# A helical minibinder against a mycobacterial GntR-type protein

Target, an HTH gntR-type domain-containing protein from Mycobacterium sp. NAZ190054: MMREMIVSGEVGPGQQLKQRDLAARFGVSQTPIREALRRLEAEGLVVNDINRGATVALSRRTAAEDHGQVRASLESLAARLAAQQITAEEVDELRSMNAIMAVMNENHPGYAAANQRFHFKICEYARTPILMSLMRMMWQSILLGPMSTRAHRESWLQHERLIDALAAHDGQLAARIVYEHVLGHPPEGDFF

Starting binder, 63 residues in two helices: MSDEQLFLLLRFYREAARELIEIYMGDPSDDVKKQLRKIILMLDKKIQKIIEEIEREAEEASQ

Predicted starting complex, target first:
């Protein structure tokens, strides 16, 4: 349970883990909580900090996951904005781009560039130059590579679902689909 | 992730937060404002985590 809280992100890196609060939350005494914290510390998921006591460990892997969340959030905003004003002609263009990707396989040397152009085209339809600039910085950055290892067929189907949501002018659905597409899993808690 | 990559992330997150605040100040629809507020708060939280990691590493290196 406590490991699941850390894995799920309910208790984030650097956040203090007070034994009394955890004991009250789980309806148990502090003894099983103390043992659980000791086990998590042995696993490297908790560190004891002189000034803050037991805290969730920050790692370089956590920074990479944080960047993925930022990418997913920015692209989901672009999709929401695009859905508000996308035209039927622009929807047709996205479908044509996705159809081209469908006849490629992921080993085709042009696939990554085609996928990038698809995502950037959606941001173009959001008609927000500031957001396009942020997208360029993020995608041209040496910060991190793609987050997902999803199969080509699954990715193509997610693109089609996204296009359908855009065509329906359903900004909330479009944003959710993009978030899951980019990050590889659904958002935690109440999504936008 | 290298220390250089952490500093690049920090710079990008600060720039992104500043630019998203500008979009927010342009008075978009309520749904867009809600999403922007959540993204800006998320960026602030991640910025603080990176700053704390940098400070912790610097303290450990000085010992």
């Amino acid at each position: 349970m406590m490991r699941e809280m850390i894995v799920s992100g309910e208790v984030g890196p650097g956040q203090q883990l007070k034994q009394r609060d955890l004991a009250a939350r789980f309806g148990v005494s502090q003894t099983p909580i103390r043992e659980a914290l000791r086990r998590l510390e042995a696993e490297g998921l908790v560190v004891n900090d002189i000034n803050r006591g037991a805290t969730v460990a920050l790692s370089r892997r956590t920074a990479a996951e944080d960047h993925g969340q930022v990418r997913a959030s920015l692209e989901s905003l672009a999709a929401r904005l695009a859905a508000q004003q996308i035209t039927a002609e622009e929807v047709d263009e996205l479908r044509s781009m996705n159809a081209i990707m469908a006849v490629m396989n992921e080993n085709h040397p042009g696939y990554a560039a085609a996928n990038q152009r698809f995502h950037f085209k959606i941001c173009e339809y959001a008609r927000t130059p500031i957001l396009m600039s942020l997208m360029r910085m993020m995608w041209q950055s040496i910060l991190l590579g793609p987050m997902s290892t999803r199969a080509h067929r699954e990715s193509w189907l997610q693109h089609e679902r996204l296009i359908d949501a855009l065509a329906a002018h359903d900004g909330q659905l479009a944003a959710r689909i993009v978030y899951e597409h980019v990050l590889g899993h659904p958002p935690e808690g109440d999504f936008f | 992730m290298s220390d250089e990559q952490l500093f690049l992330l920090l710079r990008f997150y600060r720039e992104a937060a500043r630019e998203l605040i500008e979009i927010y100040m342009g008075d978009p629809s309520d749904d867009v404002k809600k999403q922007l507020r959540k993204i800006i708060l998320m960026l602030d939280k991640k910025i603080q985590k990176i700053i704390e990691e940098i400070e912790r590493e610097a303290e450990e290196a000085s010992q």

The site is largely helical and hydrophobic, with charged edges. In the starting model, binder helix 1 lies across target H67, V70, L74, I130, L134, M137, M138 and I142. Helix 2 follows the target from L81 past L77, S73 and V70 to L58, making polar contacts with D66, Q69, S76, R80 and D190.

All structures here are models, and the effects on binding are computed estimates that no experiment has checked. Each variant is built on and compared with the parent, the best design up to that point.

## L8→K

The L8→K variant comes out ahead of the starting design in the prediction. Binder L8, on helix 1, rests against target I142, whereas the lysine has no lasting partner, and the binder shifts on the site. Lysine suits a solvent-facing position, but the contacts do not explain the gain. This variant becomes the parent.

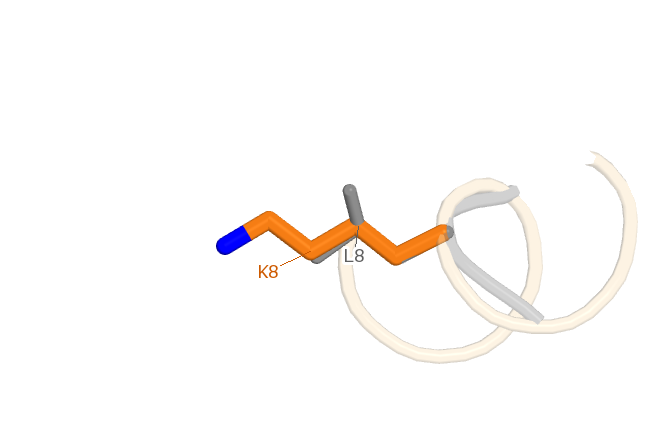
Binder L8→K, with no target residue near enough to draw; close-ups show the old side chain in gray, the new in orange and target residues in blue. Dashes in these pictures mark polar contacts in a single prediction; a bond that most other predictions lack is treated as absent in the text.

## F12→Y/E55→R

With F12→Y/E55→R, the prediction puts the design far behind the parent. Binder F12 sits against target L134, M137 and M138, while E55, late in helix 2, only grazes target I6. The variant cannot be placed reliably on the target. A hydroxyl may be costly in that nonpolar patch, but the charge reversal could also be responsible. Neither substitution is kept.

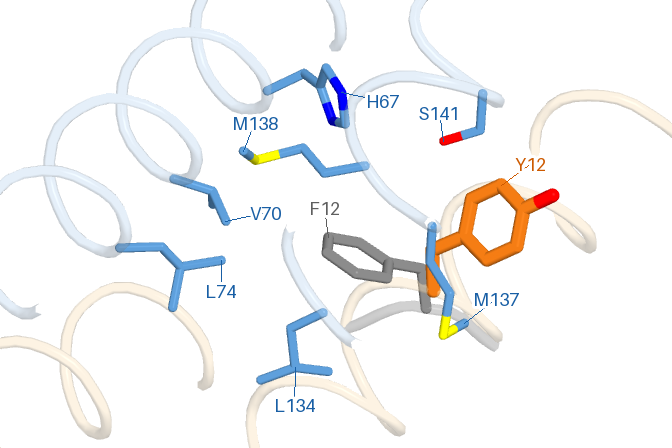
Binder F12→Y among target H67, V70, L74, L134, M137 and M138.

## Q5→E

Q5→E comes out behind in the prediction. Binder Q5, early in helix 1, has no persistent contact. The glutamate reaches target I142, but the pose moves and binder K46 no longer lies against target Q69. In this pose the new charge finds only a hydrocarbon neighbor, which may contribute to the loss. The parent stays.

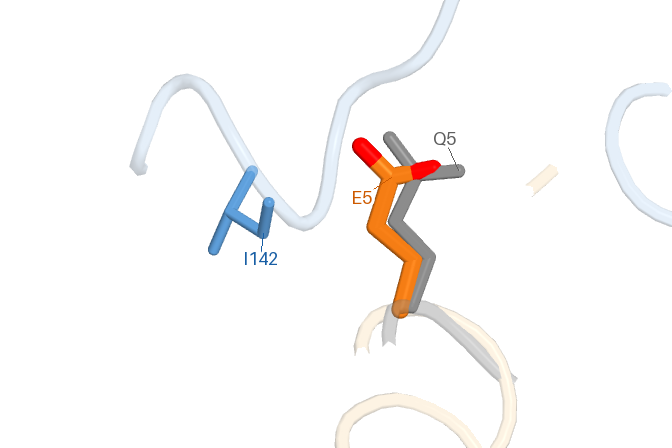
Binder Q5→E beside target I142.

## L6→E/F12→I

The prediction leaves L6→E/F12→I far behind. In the parent, binder L6 brushes target L58 and R60, and F12 covers target L134, M137 and M138. The variant has no dependable binding mode from which to read contacts. Isoleucine is shorter than phenylalanine and branches near the backbone, and glutamate puts a charge where a leucine was, but this pair cannot separate the two effects. Both are dropped.

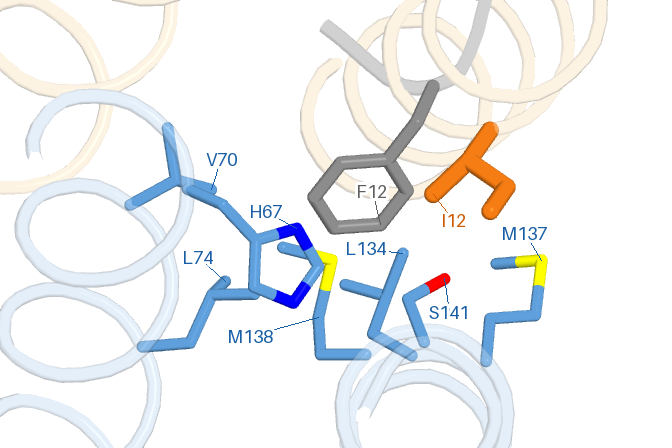
Binder F12→I with target L134, M137, M138 and their neighbors.

## L36→I/E53→D

L36→I/E53→D comes out about level with the parent in the prediction. On binder helix 2, I36 meets target L77 just as the leucine does, and neither acid at 53 holds a contact. The pose adjusts, bringing binder L9, I21 and M23's starting counterpart, I23, against target L143, L40 and T128, respectively. Both substitutions preserve the side chain's chemistry, which probably accounts for the tie. The parent is unchanged.

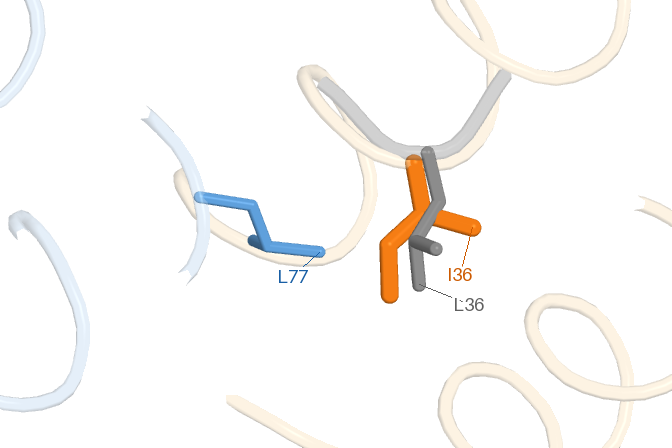
Binder L36→I next to target L77.

## Q35→M/E55→K

Q35→M/E55→K falls far behind in the prediction. Binder Q35 hydrogen-bonds to target R80 and lies against L77 and F192, and the variant gives no trustworthy pose. Methionine offers similar bulk but cannot replace the amide's hydrogen bonding. However, this is also the second large loss with a positive charge at binder 55, so either substitution could be the cause. Neither carries forward.

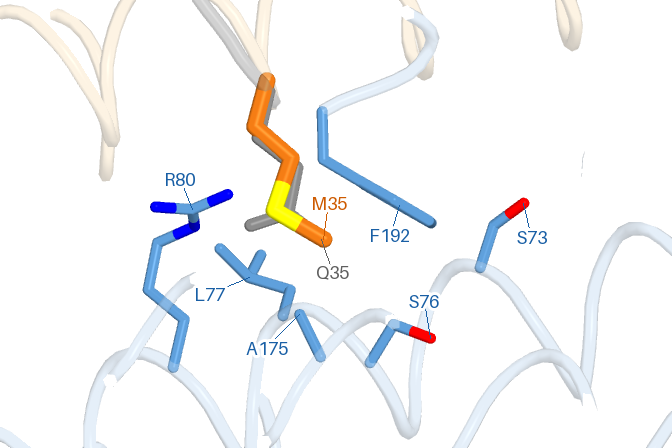
Binder Q35→M among target S73, S76, L77, R80 and F192.

## R37→I/E59→A

For R37→I/E59→A, the predicted result is roughly a tie. Binder R37 leans on target L45, while the isoleucine meets target A36 and L40 in a shifted pose. Position 59, near the binder's C-terminus, has no regular partner in either form. Binder I23 gains target T128 and F12 loses target L134, so the variant seems to trade one set of nonpolar contacts for another. It is not adopted.

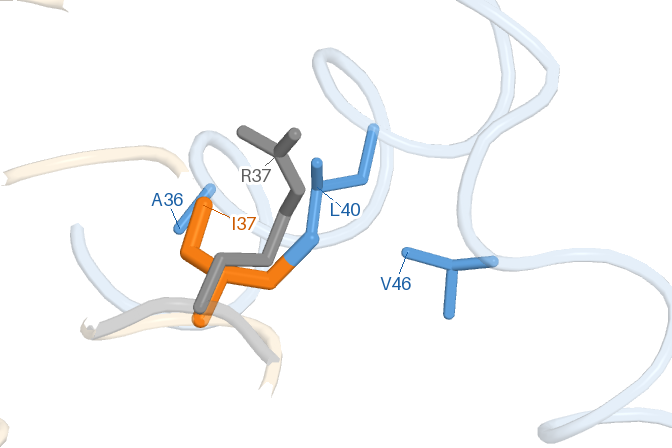
Binder R37→I near target A36, L40 and V46.

## E15→M/A16→V

E15→M/A16→V comes out behind the parent in the prediction. On helix 1, binder E15 touches target M137 and A16 touches target L134. Methionine adds L134 and valine adds L74, but the binder moves: I23 picks up target T128 while F12 slips off L134. The extra hydrophobic bulk may crowd a face that already fits, and valine is also a poorer helix former than alanine. The pair is discarded.

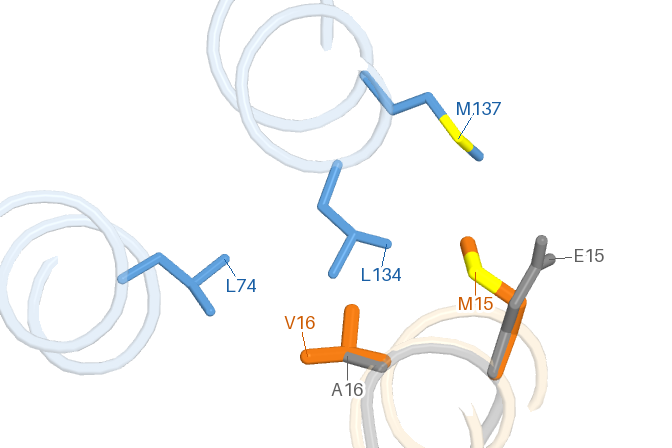
Binder E15→M/A16→V against target L74, L134 and M137.

## S2→E/E15→N

In the prediction, S2→E/E15→N also ends up behind. Binder position 2, in the N-terminal loop, stays free of the target. N15 only skims target L134 and M137, where glutamate lies against M137, and the shifted pose brings binder I23 to target T128. Asparagine's short reach and low helix propensity could matter. Both replacements of E15 accompany a loss, though neither is tested alone. The parent remains.

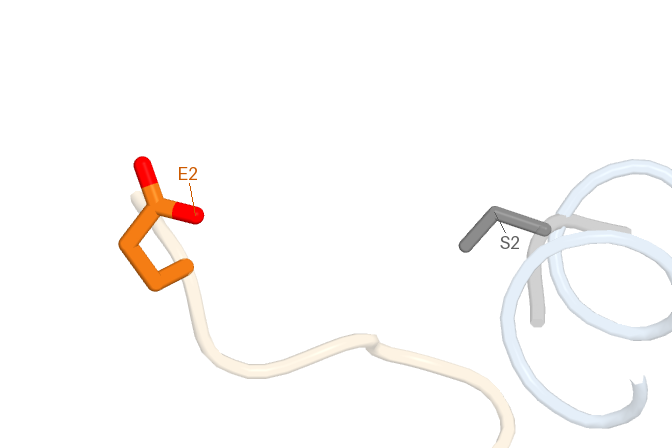
Binder S2→E, with no target residue close enough to be drawn.

## F12→L

F12→L comes out neither ahead nor behind in the prediction. The binder's leucine keeps target M137 and M138 but gives up L134. As the pose shifts, binder M1 reaches target R60, L9 reaches target L143 and Y13 hydrogen-bonds to target H67, while binder M42 leaves target Q69. The methionine patch apparently accepts a suitably shaped hydrophobic side chain without needing a ring. The parent keeps F12.

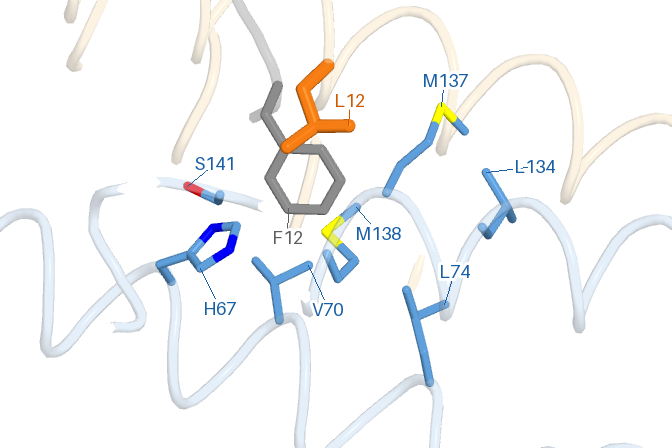
Binder F12→L facing target L134, M137, M138 and surrounding residues.

## L6→E

On its own, L6→E comes out far behind in the prediction. Binder L6 makes only glancing contact with target L58 and R60, yet the glutamate variant has no convincing placement. Such light contacts do not explain the loss; perhaps the leucine helps hold the binder's helices together. L6→E is enough to account for the earlier L6→E/F12→I result, leaving the effect of I12 unknown. L6 stays.

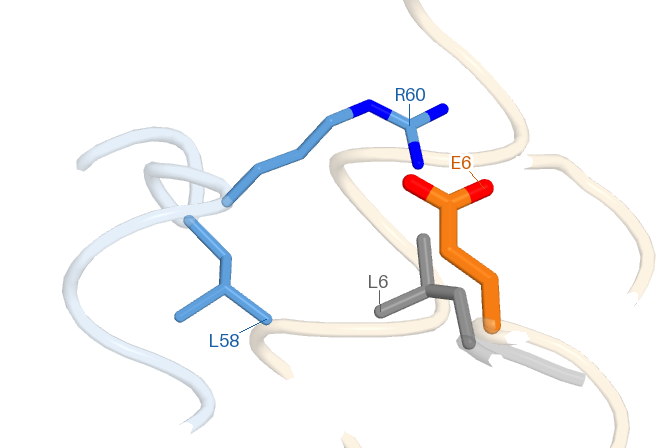
Binder L6→E near target L58 and R60.

## D31→E/L36→G

The D31→E/L36→G variant lands far behind the parent in the prediction. Binder D31 sits at the fringe of target R80, L36 rests on target L77, and the variant's position on the target is unresolved. Glycine removes that hydrophobic side chain and tends to destabilize helices. It is the likelier cause, consistent with isoleucine being tolerated here, although D31→E is not excluded. Both are set aside.

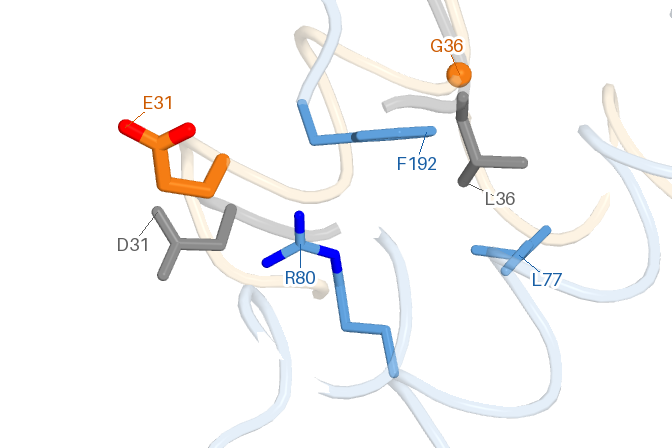
Binder D31→E/L36→G with target L77, R80 and F192.

## L9→Q/R14→N

Prediction places L9→Q/R14→N far behind. On helix 1, binder L9 lies against target H67, and R14 just reaches target V28, S29 and I33. No well-defined complex emerges for the variant. Glutamine makes a nonpolar contact polar, and asparagine lacks arginine's reach and helix preference, so either could unsettle this helix. The parent is retained.

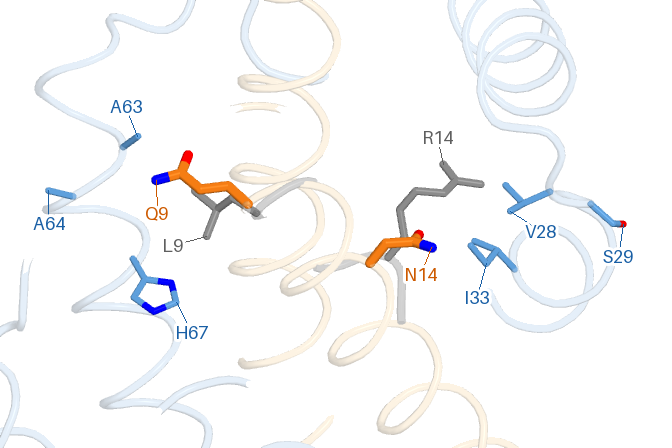
Binder L9→Q/R14→N with target V28, S29, I33, A63, A64 and H67.

## M1→V/M25→W

M1→V/M25→W comes out behind in the prediction. Binder M1 touches target A63, while the shorter valine meets target S59 in a displaced pose. At the end of helix 1, neither M25 nor W25 engages the target consistently, so the large ring adds no lasting interface. The contacts give no clear cause for the loss, and both methionines stay.

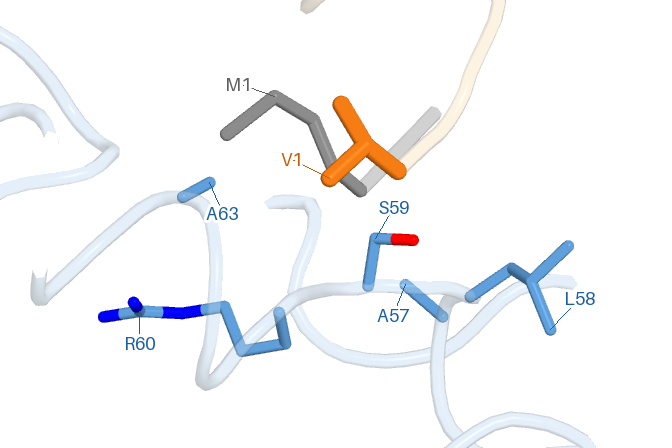
Binder M1→V beside target A57, L58, S59, R60 and A63.

## I23→M/E57→I

With I23→M/E57→I, the design comes out ahead in the prediction. Binder I23 contacts target I130, and the longer, flexible methionine spans both I130 and T128. Position 57 has no stable target contact before or after. The pose also shifts, setting binder Y24 against target L45. Better coverage by M23 is plausible, but I23 reaches T128 in several variants that gain nothing, and I57 may contribute indirectly. Both substitutions enter the new parent.

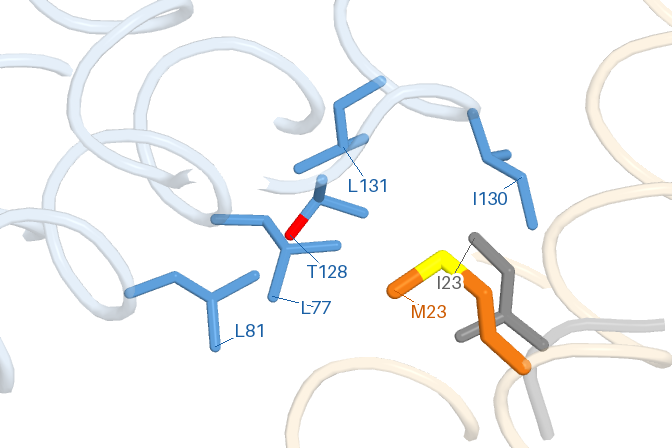
Binder M23, from I23→M, among target L77, L81, T128, I130 and L131.

## M42→Y/I57→E

M42→Y/I57→E comes out far behind this parent in the prediction. Binder M42 rests on target V70. Tyrosine keeps that contact and adds a hydrogen bond to target Q69, while the restored E57 forms a salt bridge with target R60. However, the binder shifts: Y24 leaves target L45, and R37 and K38 lose their hydrogen bonds to the backbone of target L45 and F191, respectively. The local gains seem to come at the expense of the wider fit. Neither substitution is kept.

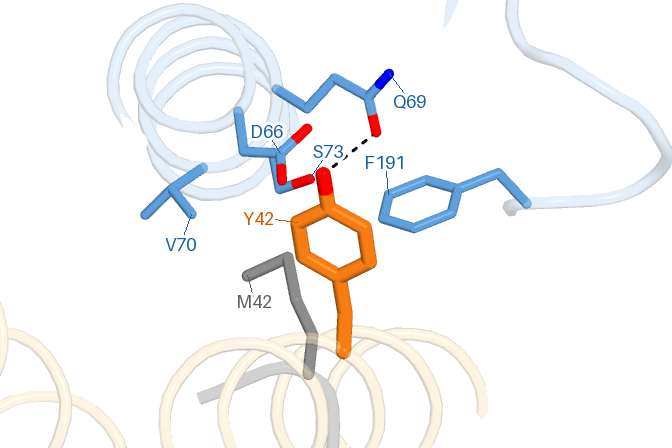
Binder M42→Y among target D66, Q69, V70, S73 and F191.

## Q5→E/K46→I

The prediction puts Q5→E/K46→I far ahead. Binder Q5 barely reaches target L143, whereas E5 forms a salt bridge with target R60 and lies against I142. Binder K46 contacts target D66, Q69 and V70, with a salt bridge to D66 and a hydrogen bond to Q69; isoleucine retains only a nonpolar contact with D66. Elsewhere, binder F12 gains target H67 and M25 gains target R39.

E5 now has the charged partner it lacks in the earlier Q5→E variant, and I46 may spare the cost of partly burying a lysine. Because the parent has also changed since that variant, neither substitution can take sole credit. Both are kept.

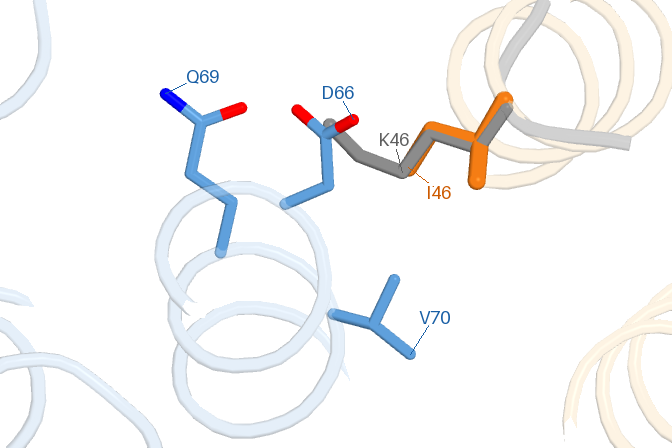
Binder K46→I beside target D66, Q69 and V70.

## The resulting design

The best design overall carries Q5→E/L8→K/I23→M/K46→I/E57→I. It comes out far ahead of the start in the prediction, with a confidently modeled interface.

Final binder: MSDEELFKLLRFYREAARELIEMYMGDPSDDVKKQLRKIILMLDKIIQKIIEEIERIAEEASQ

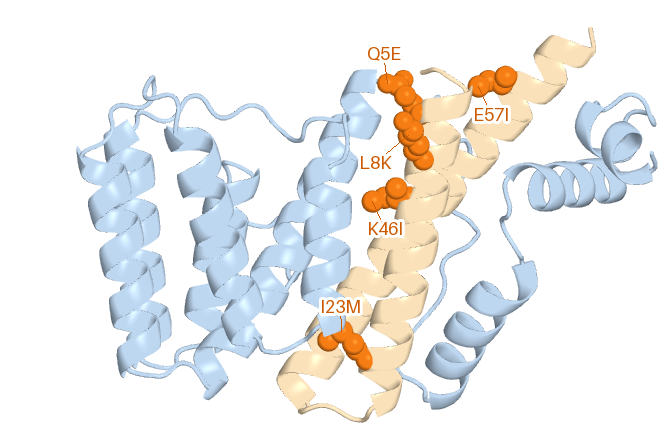
The final complex, with the target in pale blue, the binder in pale orange and side chains that differ from the start as orange spheres.

## What the target wants

The predictions favor a hydrophobic face on binder helix 1: phenylalanine or leucine at 12 against target M137 and M138, a small A16 against L134, and M23 over T128 and I130. On helix 2, they favor leucine or isoleucine at 36 and the existing M42 near target V70. Binder Y13, L20, I39 and L43, never varied, complete the modeled core on target H67, V70, L74 and L77.

At the edges, the favored design pairs binder E5 with target R60, Q35 with target S76 and R80, K38 with target D190, and K49 with target D66. It has lysine at binder 8 and, alongside E5, isoleucine at 46.

The clearest substitution to avoid is L6→E. Evidence from paired substitutions also cautions against glycine at binder 36, a positive charge at 55, tyrosine at 12 or 42, added bulk at 16, and replacing L9, R14, E15 or Q35. An added contact improves the prediction only in some settings, so each is best judged by how the whole binder sits afterward.